# Reviewing a minibinder against NADH-quinone oxidoreductase subunit C

The target is NADH-quinone oxidoreductase subunit C from Bacillota, part of the respiratory enzyme that passes electrons from NADH to quinone. The binder is a 90-residue minibinder. The binding outcomes below are judged from the interfaces of predicted structures; nothing here has been measured.

Target sequence: MSQPLLDKVLNKIEELSGLEVVIESKLNFEEPFLIIDSENWKADIPQMLRDDEELRFDFLCCLTGVDYEEHMEVIYNFYSMELDHYLCIKVKTPRSNPKVISVQPIWRTADWHEREAYDLLGIEFSGHPNLKRILLDDDWEGHPLRKDYKFNKEEMGLS

Starting binder sequence: HHFFFFYFYNPEDALILISLYVEAMEELFERNTDSEKYLKNMAKFLAELIEVAQEAIKKYKDDDEEILKKLYKALKTLEKLEDKVMERLQ

The two are predicted to dock like this:
Amino acid sequence: MSQPLLDKVLNKIEELSGLEVVIESKLNFEEPFLIIDSENWKADIPQMLRDDEELRFDFLCCLTGVDYEEHMEVIYNFYSMELDHYLCIKVKTPRSNPKVISVQPIWRTADWHEREAYDLLGIEFSGHPNLKRILLDDDWEGHPLRKDYKFNKEEMGLS
Amino acid sequence: HHFFFFYFYNPEDALILISLYVEAMEELFERNTDSEKYLKNMAKFLAELIEVAQEAIKKYKDDDEEILKKLYKALKTLEKLEDKVMERLQ
Repeated sequence: MSQPLLDKVLNKIEELSGLEVVIESKLNFEEPFLIIDSENWKADIPQMLRDDEELRFDFLCCLTGVDYEEHMEVIYNFYSMELDHYLCIKVKTPRSNPKVISVQPIWRTADWHEREAYDLLGIEFSGHPNLKRILLDDDWEGHPLRKDYKFNKEEMGLS
Repeated sequence: HHFFFFYFYNPEDALILISLYVEAMEELFERNTDSEKYLKNMAKFLAELIEVAQEAIKKYKDDDEEILKKLYKALKTLEKLEDKVMERLQ
């Protein structure tokens, strides 16, 4: 049941860090959904999500950066192969200094997704072993998926 | 249901991303569980990853030969894992 899973996740987070770290919790299409501020998204929470016997999120399906203009988010889609359940967590970070922890040490598939989000949006992932651009040149100015990005080529008349 | 919404910008990035998911599937398989639910879930993800690898190979067929060889190797690993999962389900 999706509501019992949501309650269980919230209880485990409360035991670890206090419930105040969770900004919002709900069911989206019967799947648990949480919003956590990046200041409160510390390694102990994702580590617990993977290791807890009742949660056992052993697979990161996807990690996505999003620019919502007022803030940015990193969206994590977790799955448990063992327990057959899903969890979505959105980590909110300010646009002016977007920074979250890296979960690459916990789910190795995060490596590339974090680099993609860094490259295209400028979200920094603290503790990533090799946080470098993957798509754009190292000297490329800015982050083109930001909503306030100006395409310098067009402004300079280059096509 | 689609679990992976990957966009590949070039063959090197496709290889890196696919290789990371191959490693994840290998780790999950090494847990050596006979759980029918676990194995059926692995089979779903493996089938989708196989399609992703096939699409990458098709898209970059005339590109970097060394990367293409590694993509074929990744595809073979995924197919072998799928076979092992299906054998255990029987």

The binder covers a mostly greasy surface with charge around its edges. One part is helical, where the target's Trp112 and His113 stand out, with Thr109, Glu116 and Leu120 nearby. Beside it are strands carrying the target's Phe59, Leu60, Cys61, Tyr79 and Tyr86, then a loop with Met81 and Glu82. Acidic Asp58 and Asp84 and basic Arg50 add charge.

The binder meets this surface with three elements. Its opening loop is rich in Phe and Tyr, its first helix runs past the target's Trp112 and on towards Met81, and its second helix covers Tyr79 and Met81. Its third helix makes no steady contact with the target.

## Round 1: L28M

The change is L28M, in the binder's first helix. The predicted outcome of L28M for engagement of the target is a loss, so Leu28 stays.

Binder Leu28 rests against the target's Asp58 and Met81, and Met28 touches the same two residues. Both side chains are greasy and of similar size, and the contacts do not explain the difference.

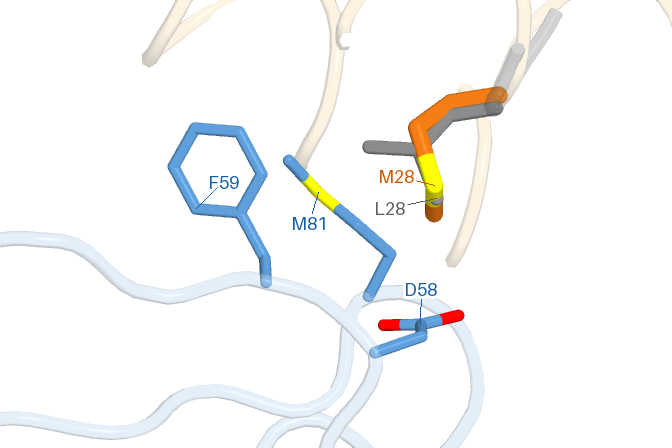
Binder L28M beside the target's Asp58, Phe59 and Met81, with the old side chain in gray, the new one in orange and the target's residues in blue. The close-ups each come from a single predicted structure, whose polar contacts are dashed; the text counts only contacts that most of the models share.

## Round 2: Y38V and N41E

Two changes come together in the binder's second helix, Y38V and N41E. The pair is predicted to leave the binder's hold on the target looser than in the best design so far, and neither is kept.

Binder Tyr38 lies against the target's Met81 and Glu82. Binder Asn41 hydrogen-bonds to the target's Tyr79 and to the backbone of Met81. The model does not place either new side chain reliably. One possible reason is that Glu41 brings negative charge to a region that already holds the target's Glu82 and Asp84, but the pair cannot be separated here.

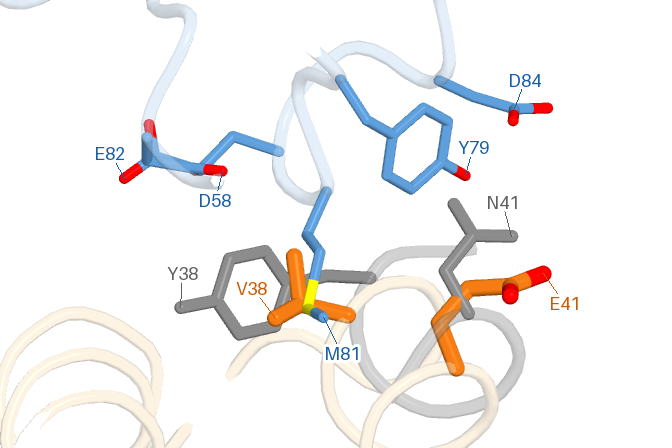
Binder Y38V and N41E near the target's Asp58, Tyr79, Met81, Glu82 and Asp84.

## Round 3: L17F

The change is L17F, in the middle of the binder's first helix. The L17F variant is predicted to be a weaker binder than the best design so far, and Leu17 is retained.

Binder Leu17 sits against the target's Trp112 and His113. The position of Phe17 is uncertain, so its contacts cannot be read. The likely problem is size: an aromatic ring needs more room than Leu beside two target side chains that are already bulky.

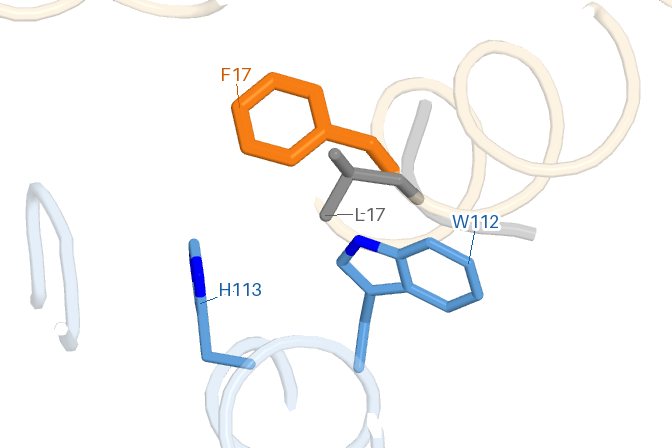
Binder L17F next to the target's Trp112 and His113.

## Round 4: N10Y and L17Y

This round joins N10Y, at the end of the binder's opening loop, with L17Y in the first helix. Once both are made, the binder is expected to grip the target far more loosely than the best design so far does. Both are dropped.

Binder Asn10 only grazes the target's Ile134 and Leu135, while Leu17 has the fuller contact with Trp112 and His113. Neither new Tyr is placed with confidence. Tyr17 is bulky, as Phe17 is, so crowding may again contribute, though the share owed to N10Y is unknown.

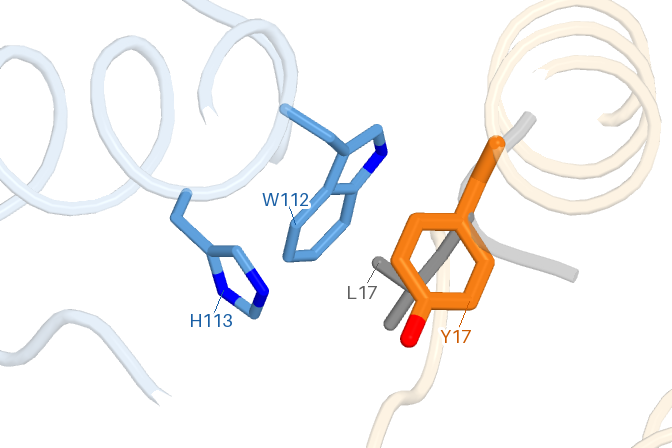
Binder L17Y next to the target's Trp112 and His113.

## Round 5: Y21Q

The change is Y21Q, in the binder's first helix. The predicted outcome of Y21Q for engagement of the target is a large loss, and Tyr21 stays.

Binder Tyr21 does several jobs at once. It lies against the target's Phe59 and Thr109, and it hydrogen-bonds to His113 and to the backbone of Cys61. Gln21 has no dependable placement in the model. Gln is polar but has no aromatic ring, so the loss probably reflects missing greasy contact, at least in part.

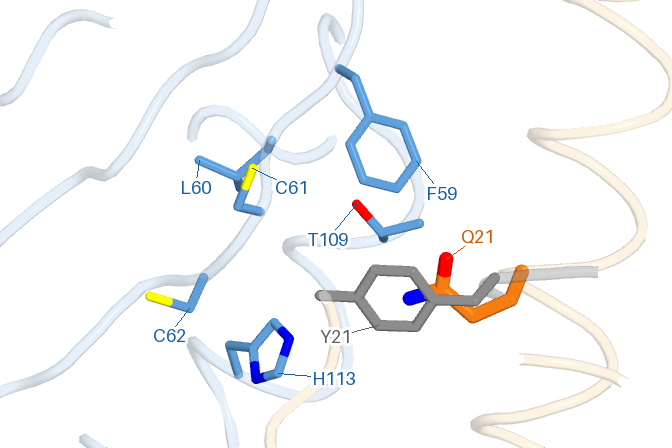
Binder Y21Q among the target's Phe59, Leu60, Cys61, Cys62, Thr109 and His113.

## Round 6: F3W and Y21W

Here F3W, in the binder's opening loop, is combined with Y21W in the first helix. Together they are predicted to leave the binder's hold on the target much looser than in the best design so far, and neither goes forward.

Binder Phe3 rests against the target's Tyr86, and Tyr21 has the contacts described above. Neither Trp settles into a trustworthy position. Trp21 keeps an aromatic surface but is larger than Tyr and lacks its hydroxyl, which may be why it is a poor substitute. F3W could also be contributing.

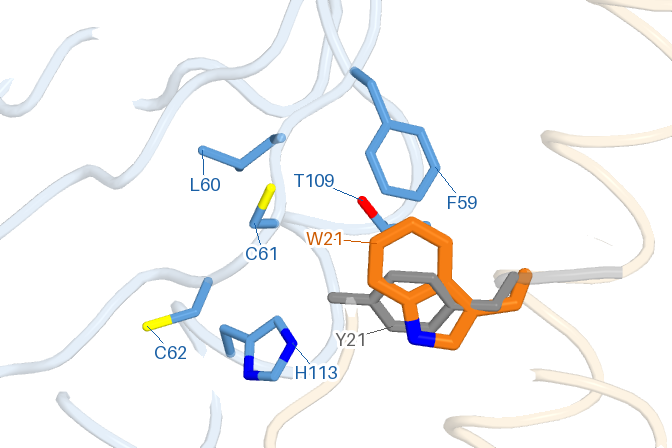
Binder Y21W among the target's Phe59, Leu60, Cys61, Cys62, Thr109 and His113.

## Round 7: Y21H and A24L

Y21H is made with A24L, one turn further along the binder's first helix. The double variant is predicted to be a far weaker binder than the best design so far, and both changes are set aside.

Binder Ala24 has only slight contact with the target's Phe59 and Thr109, whereas Tyr21 is heavily engaged. The model is unsure of both new side chains. His is aromatic and polar but smaller than Tyr, so it may not cover the same ground. A larger Leu24 could also disturb the fit, and this round cannot tell the two apart.

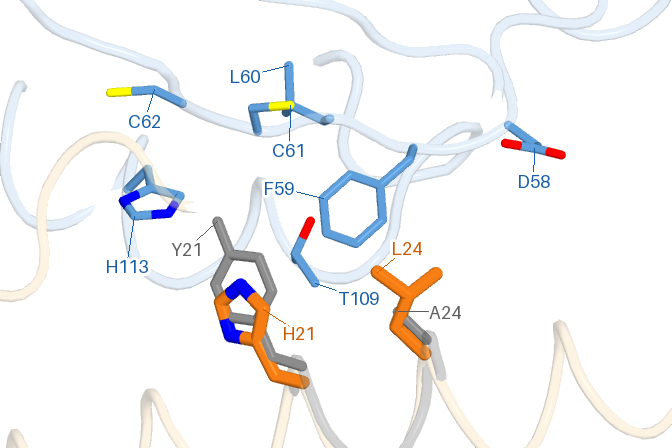
Binder Y21H and A24L near the target's Asp58, Phe59, Leu60, Cys61, Cys62, Thr109 and His113.

## Round 8: F45V

The change is F45V, in the binder's second helix. Once F45V is made, the binder is expected to grip the target far more tightly than the previous best does. F45V is carried forward, and this becomes the best design so far.

Binder Phe45 touches the target's Phe59, Cys61, Tyr79 and Met81. Val45 keeps all of these but Cys61. Elsewhere, binder Phe3 now reaches the target's Cys61 and Tyr79, and binder Asp13 gains a hydrogen bond to Trp112. The smaller Val probably leaves room for the surrounding contacts to settle better. As F45V is made alone, the predicted gain belongs to it.

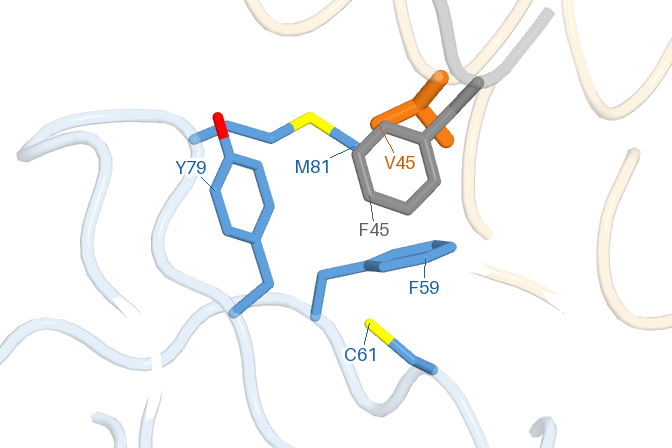
Binder F45V against the target's Phe59, Cys61, Tyr79 and Met81.

## Round 9: F6Q and Y21V

F6Q, in the binder's opening loop, is paired with Y21V in the first helix. The predicted outcome of the pair for engagement of the target is a large loss, and neither is kept.

Binder Phe6 lies against the target's Cys62 and His113, close to where Tyr21 works. Neither replacement is modelled with confidence. Val21 is greasy but small, and it cannot make Tyr's side-chain hydrogen bonds. F6Q also puts a polar group in place of an aromatic one, so the blame may be shared.

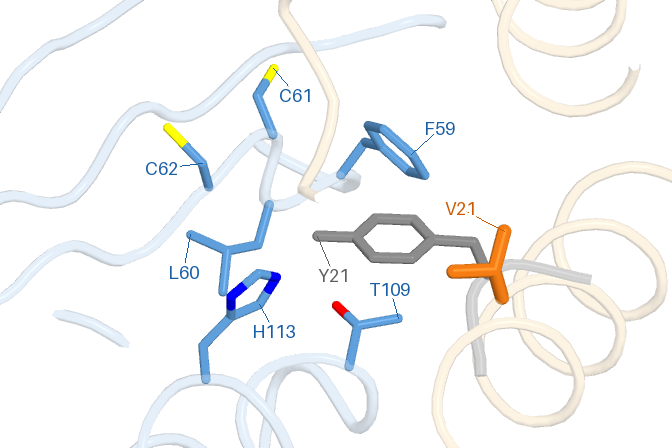
Binder Y21V among the target's Phe59, Leu60, Cys61, Cys62, Thr109 and His113.

## Round 10: H1R and A24D

H1R, at the very start of the binder, comes with A24D in the first helix. The pair is predicted to leave the binder's hold on the target tighter than in the best design so far. Both changes are carried forward with F45V.

Binder residue 1 has no steady contact with the target as either His or Arg. Binder Ala24 just reaches the target's Thr109, and Asp24 makes a fuller contact with it. A polar side chain beside polar Thr109 is a reasonable source of the gain, but H1R is never tested separately, so the credit stays open.

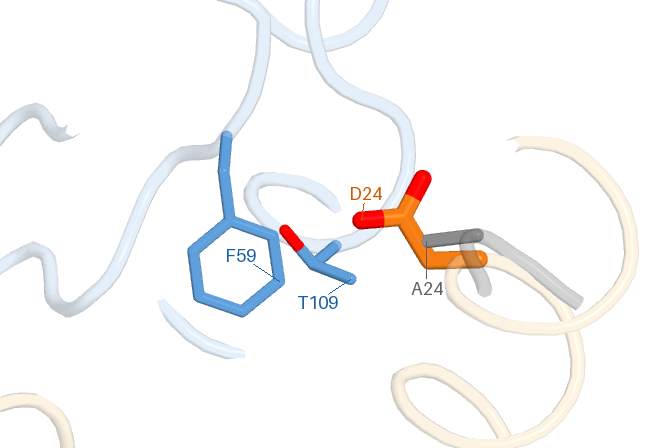
Binder A24D near the target's Phe59 and Thr109.

## Round 11: I16E

The change is I16E, in the binder's first helix. The I16E variant is predicted to be no different in binding from the best design so far, which keeps Ile16.

Binder Ile16 rests against the target's Trp112. Glu16 holds that contact and adds a salt bridge with the target's Arg115. Binder Arg31 also comes near the target's Arg56, a pairing of like charges. The new salt bridge may be offset by the loss of greasy surface against Trp112.

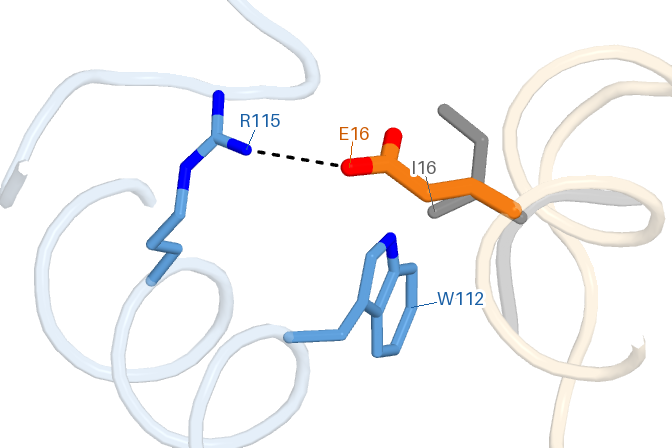
Binder I16E beside the target's Trp112 and Arg115.

## Round 12: F5L and Y21D

F5L, in the binder's opening loop, joins Y21D in the first helix. Once both are made, the binder is expected to grip the target far more loosely than the best design so far does, and both are rejected.

Leu5 improves a slight contact with the target's Cys62. Asp21, however, only skims Phe59 and Thr109, and Tyr21's hydrogen bonds to His113 and to the backbones of Leu60 and Cys61 are gone. Binder Asn41 also loses its hydrogen bond to the target's Tyr79. Asp is short and charged, a likely poor match for a site that uses an aromatic ring, though F5L is part of the same result.

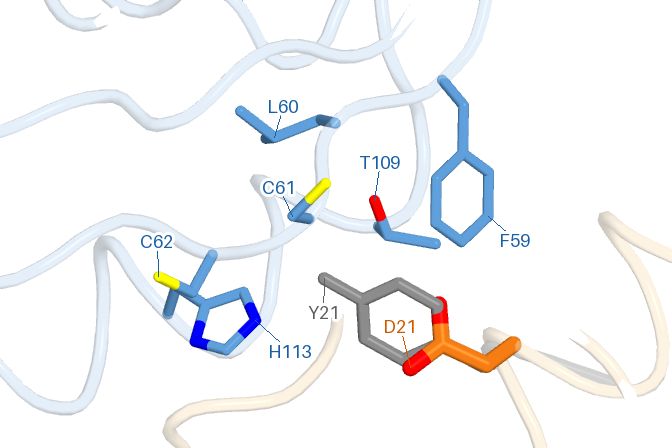
Binder Y21D among the target's Phe59, Leu60, Cys61, Cys62, Thr109 and His113.

## Round 13: Y38H

The change is Y38H, in the binder's second helix. The predicted outcome of Y38H for engagement of the target is no real change, and Tyr38 remains.

Binder Tyr38 touches the target's Met81 and Glu82, while His38 keeps only Met81. The contact with Glu82 therefore seems to matter little.

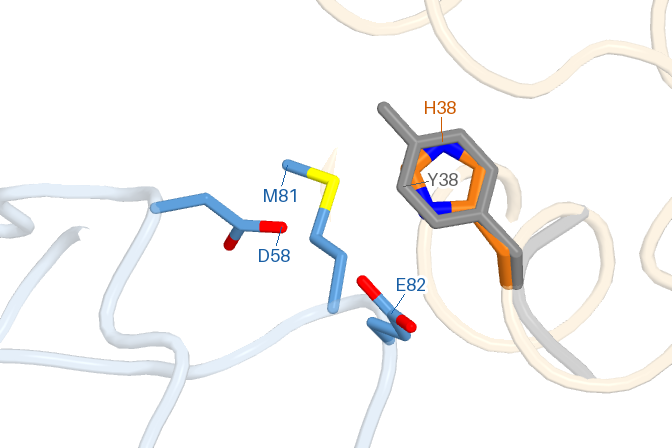
Binder Y38H near the target's Asp58, Met81 and Glu82.

## Round 14: L28F and Y60F

L28F, in the binder's first helix, is made with Y60F in the second. The pair is predicted to leave the binder's hold on the target about as it was, so the best design so far stands.

In this design, binder Leu28 rests against the target's Met81 alone. Phe28 spreads onto Asp58 and Phe59 as well. Binder position 60 has no steady target contact before or after. The wider contact brings no predicted gain, and the contacts do not show why.

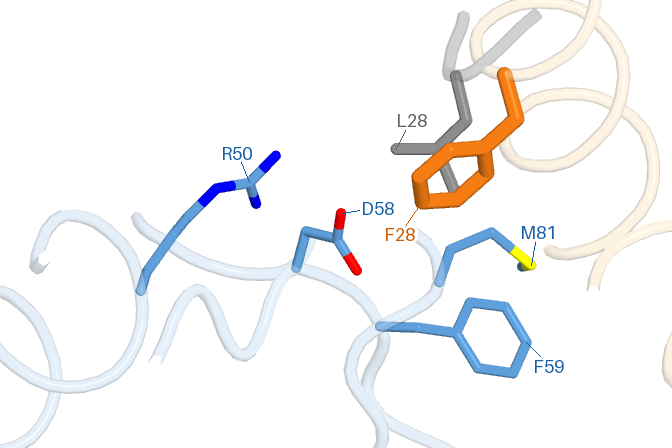
Binder L28F near the target's Arg50, Asp58, Phe59 and Met81.

## Round 15: L28R and K44R

L28R, in the first helix, is combined with K44R in the second. The double variant is predicted to be no different in binding from the best design so far, and neither change is adopted.

Arg28 gains a salt bridge with the target's Asp58, a hydrogen bond to that residue's backbone, and contact with Phe59 and Met81. Arg44 keeps Lys44's salt bridge with the target's Asp84 and adds hydrogen bonds to Tyr79 and Tyr86. Binder Asp24 also reaches Phe59, and binder Arg31 is no longer crowded by the target's Arg50. All this looks favorable, yet the prediction stays level, and the contacts do not explain it.

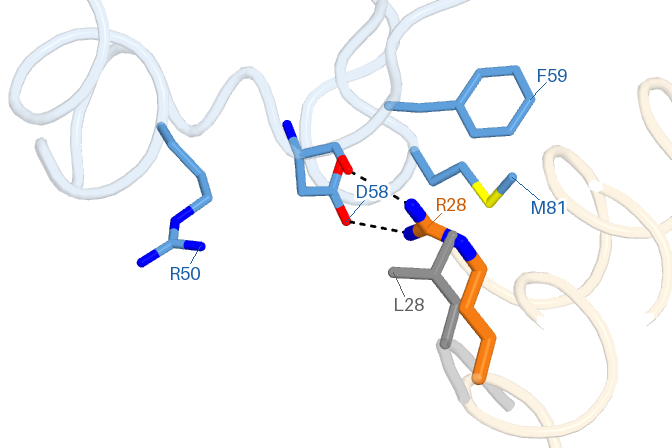
Binder L28R near the target's Arg50, Asp58, Phe59 and Met81.

## Round 16: D13G and E87K

D13G, near the start of the binder's first helix, comes with E87K in the third. Once both are made, the binder is expected to grip the target about as tightly as the best design so far does. Neither is carried forward.

Binder Asp13 hydrogen-bonds to the target's Trp112 and touches Leu135, but it also sits near Glu116, which shares its negative charge. Gly13 gives up nearly all of this. The lost contacts may be balanced by relief from that repulsion. Binder position 87 makes no steady contact with either residue.

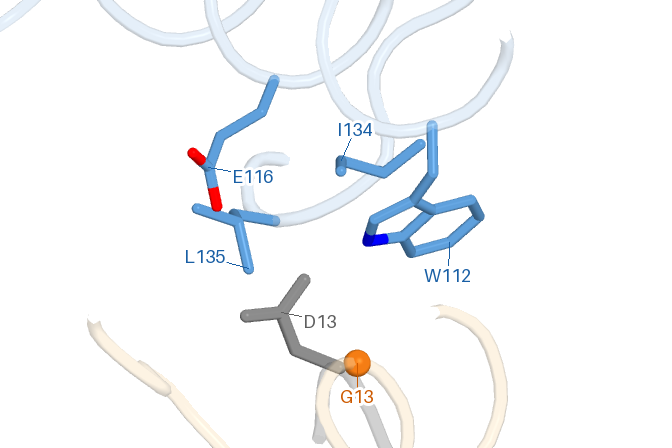
Binder D13G near the target's Trp112, Glu116, Ile134 and Leu135.

## Round 17: E27D and Y38H

E27D, in the first helix, is made with Y38H in the second. The predicted outcome of the pair for engagement of the target is no real change, so the best design so far is kept.

Binder position 27 has no steady contact with the target as Glu or Asp, and both carry the same charge. His38 again keeps Met81 and lets go of Glu82. With so little altered, a level result is unsurprising.

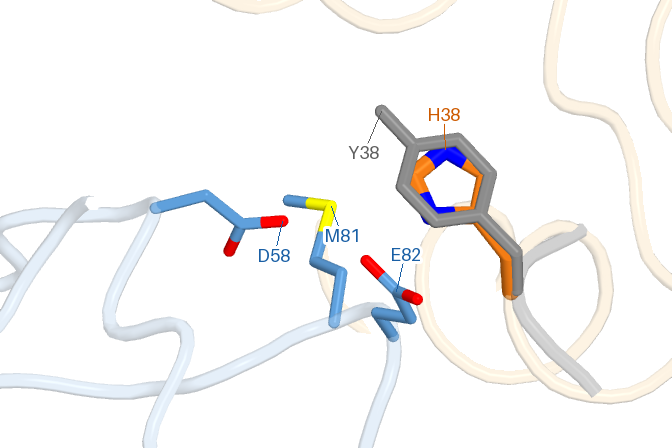
Binder Y38H near the target's Asp58, Met81 and Glu82.

## The overall best design

The best design is the one from round 10, carrying H1R, A24D and F45V. It is predicted to bind far more strongly than the starting design.

Final binder sequence: RHFFFFYFYNPEDALILISLYVEDMEELFERNTDSEKYLKNMAKVLAELIEVAQEAIKKYKDDDEEILKKLYKALKTLEKLEDKVMERLQ

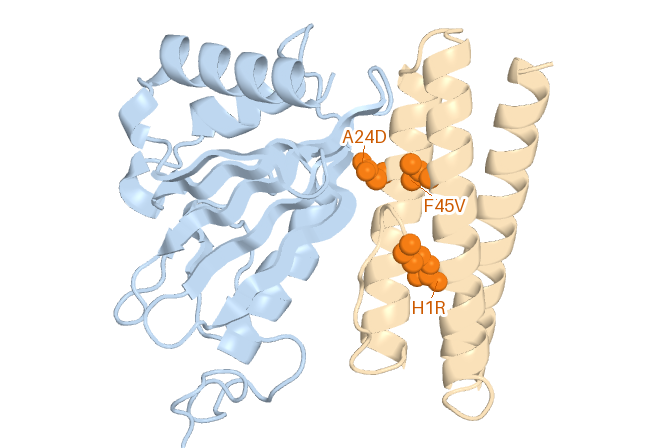
The whole final complex, with the target in pale blue, the binder in pale orange, and the side chains that differ from the start (H1R, A24D and F45V) as orange spheres.

## What this target wants from a binder

The predictions favor Tyr at binder position 21 above all. Gln alone is far worse, and Trp, His, Val and Asp are far worse in company with other changes. The shared lesson is probably that the site wants an aromatic ring of Tyr's size together with its polar hydroxyl, facing the target's Phe59, Thr109 and His113.

At binder position 17, against the target's Trp112 and His113, the predictions favor a compact greasy side chain. Leu outdoes Phe, and Tyr fares badly alongside N10Y. Position 45 also rewards restraint, since Val is predicted to be far better than Phe beside the target's Phe59, Tyr79 and Met81. Filling every gap with a larger ring is best avoided at both places.

Asp at position 24, near Thr109, belongs to a favorable pair, but its own share is unproven. Asn41 is worth keeping for its hydrogen bonds to Tyr79 and the backbone of Met81, although its replacement is tested only together with Y38V.

Other positions are more forgiving. Position 16 accepts Ile or Glu, and position 38 accepts Tyr or His. Position 13 appears to tolerate Gly, though only a paired change shows it. Position 28 is less clear: Met is worse in the starting design, while Phe and Arg come out level in the later one, each with a partner. Extra contacts there, even a salt bridge to the target's Asp58, do not guarantee a better prediction. The safer course is to protect Tyr21 and Leu17, keep Val45, and explore around them.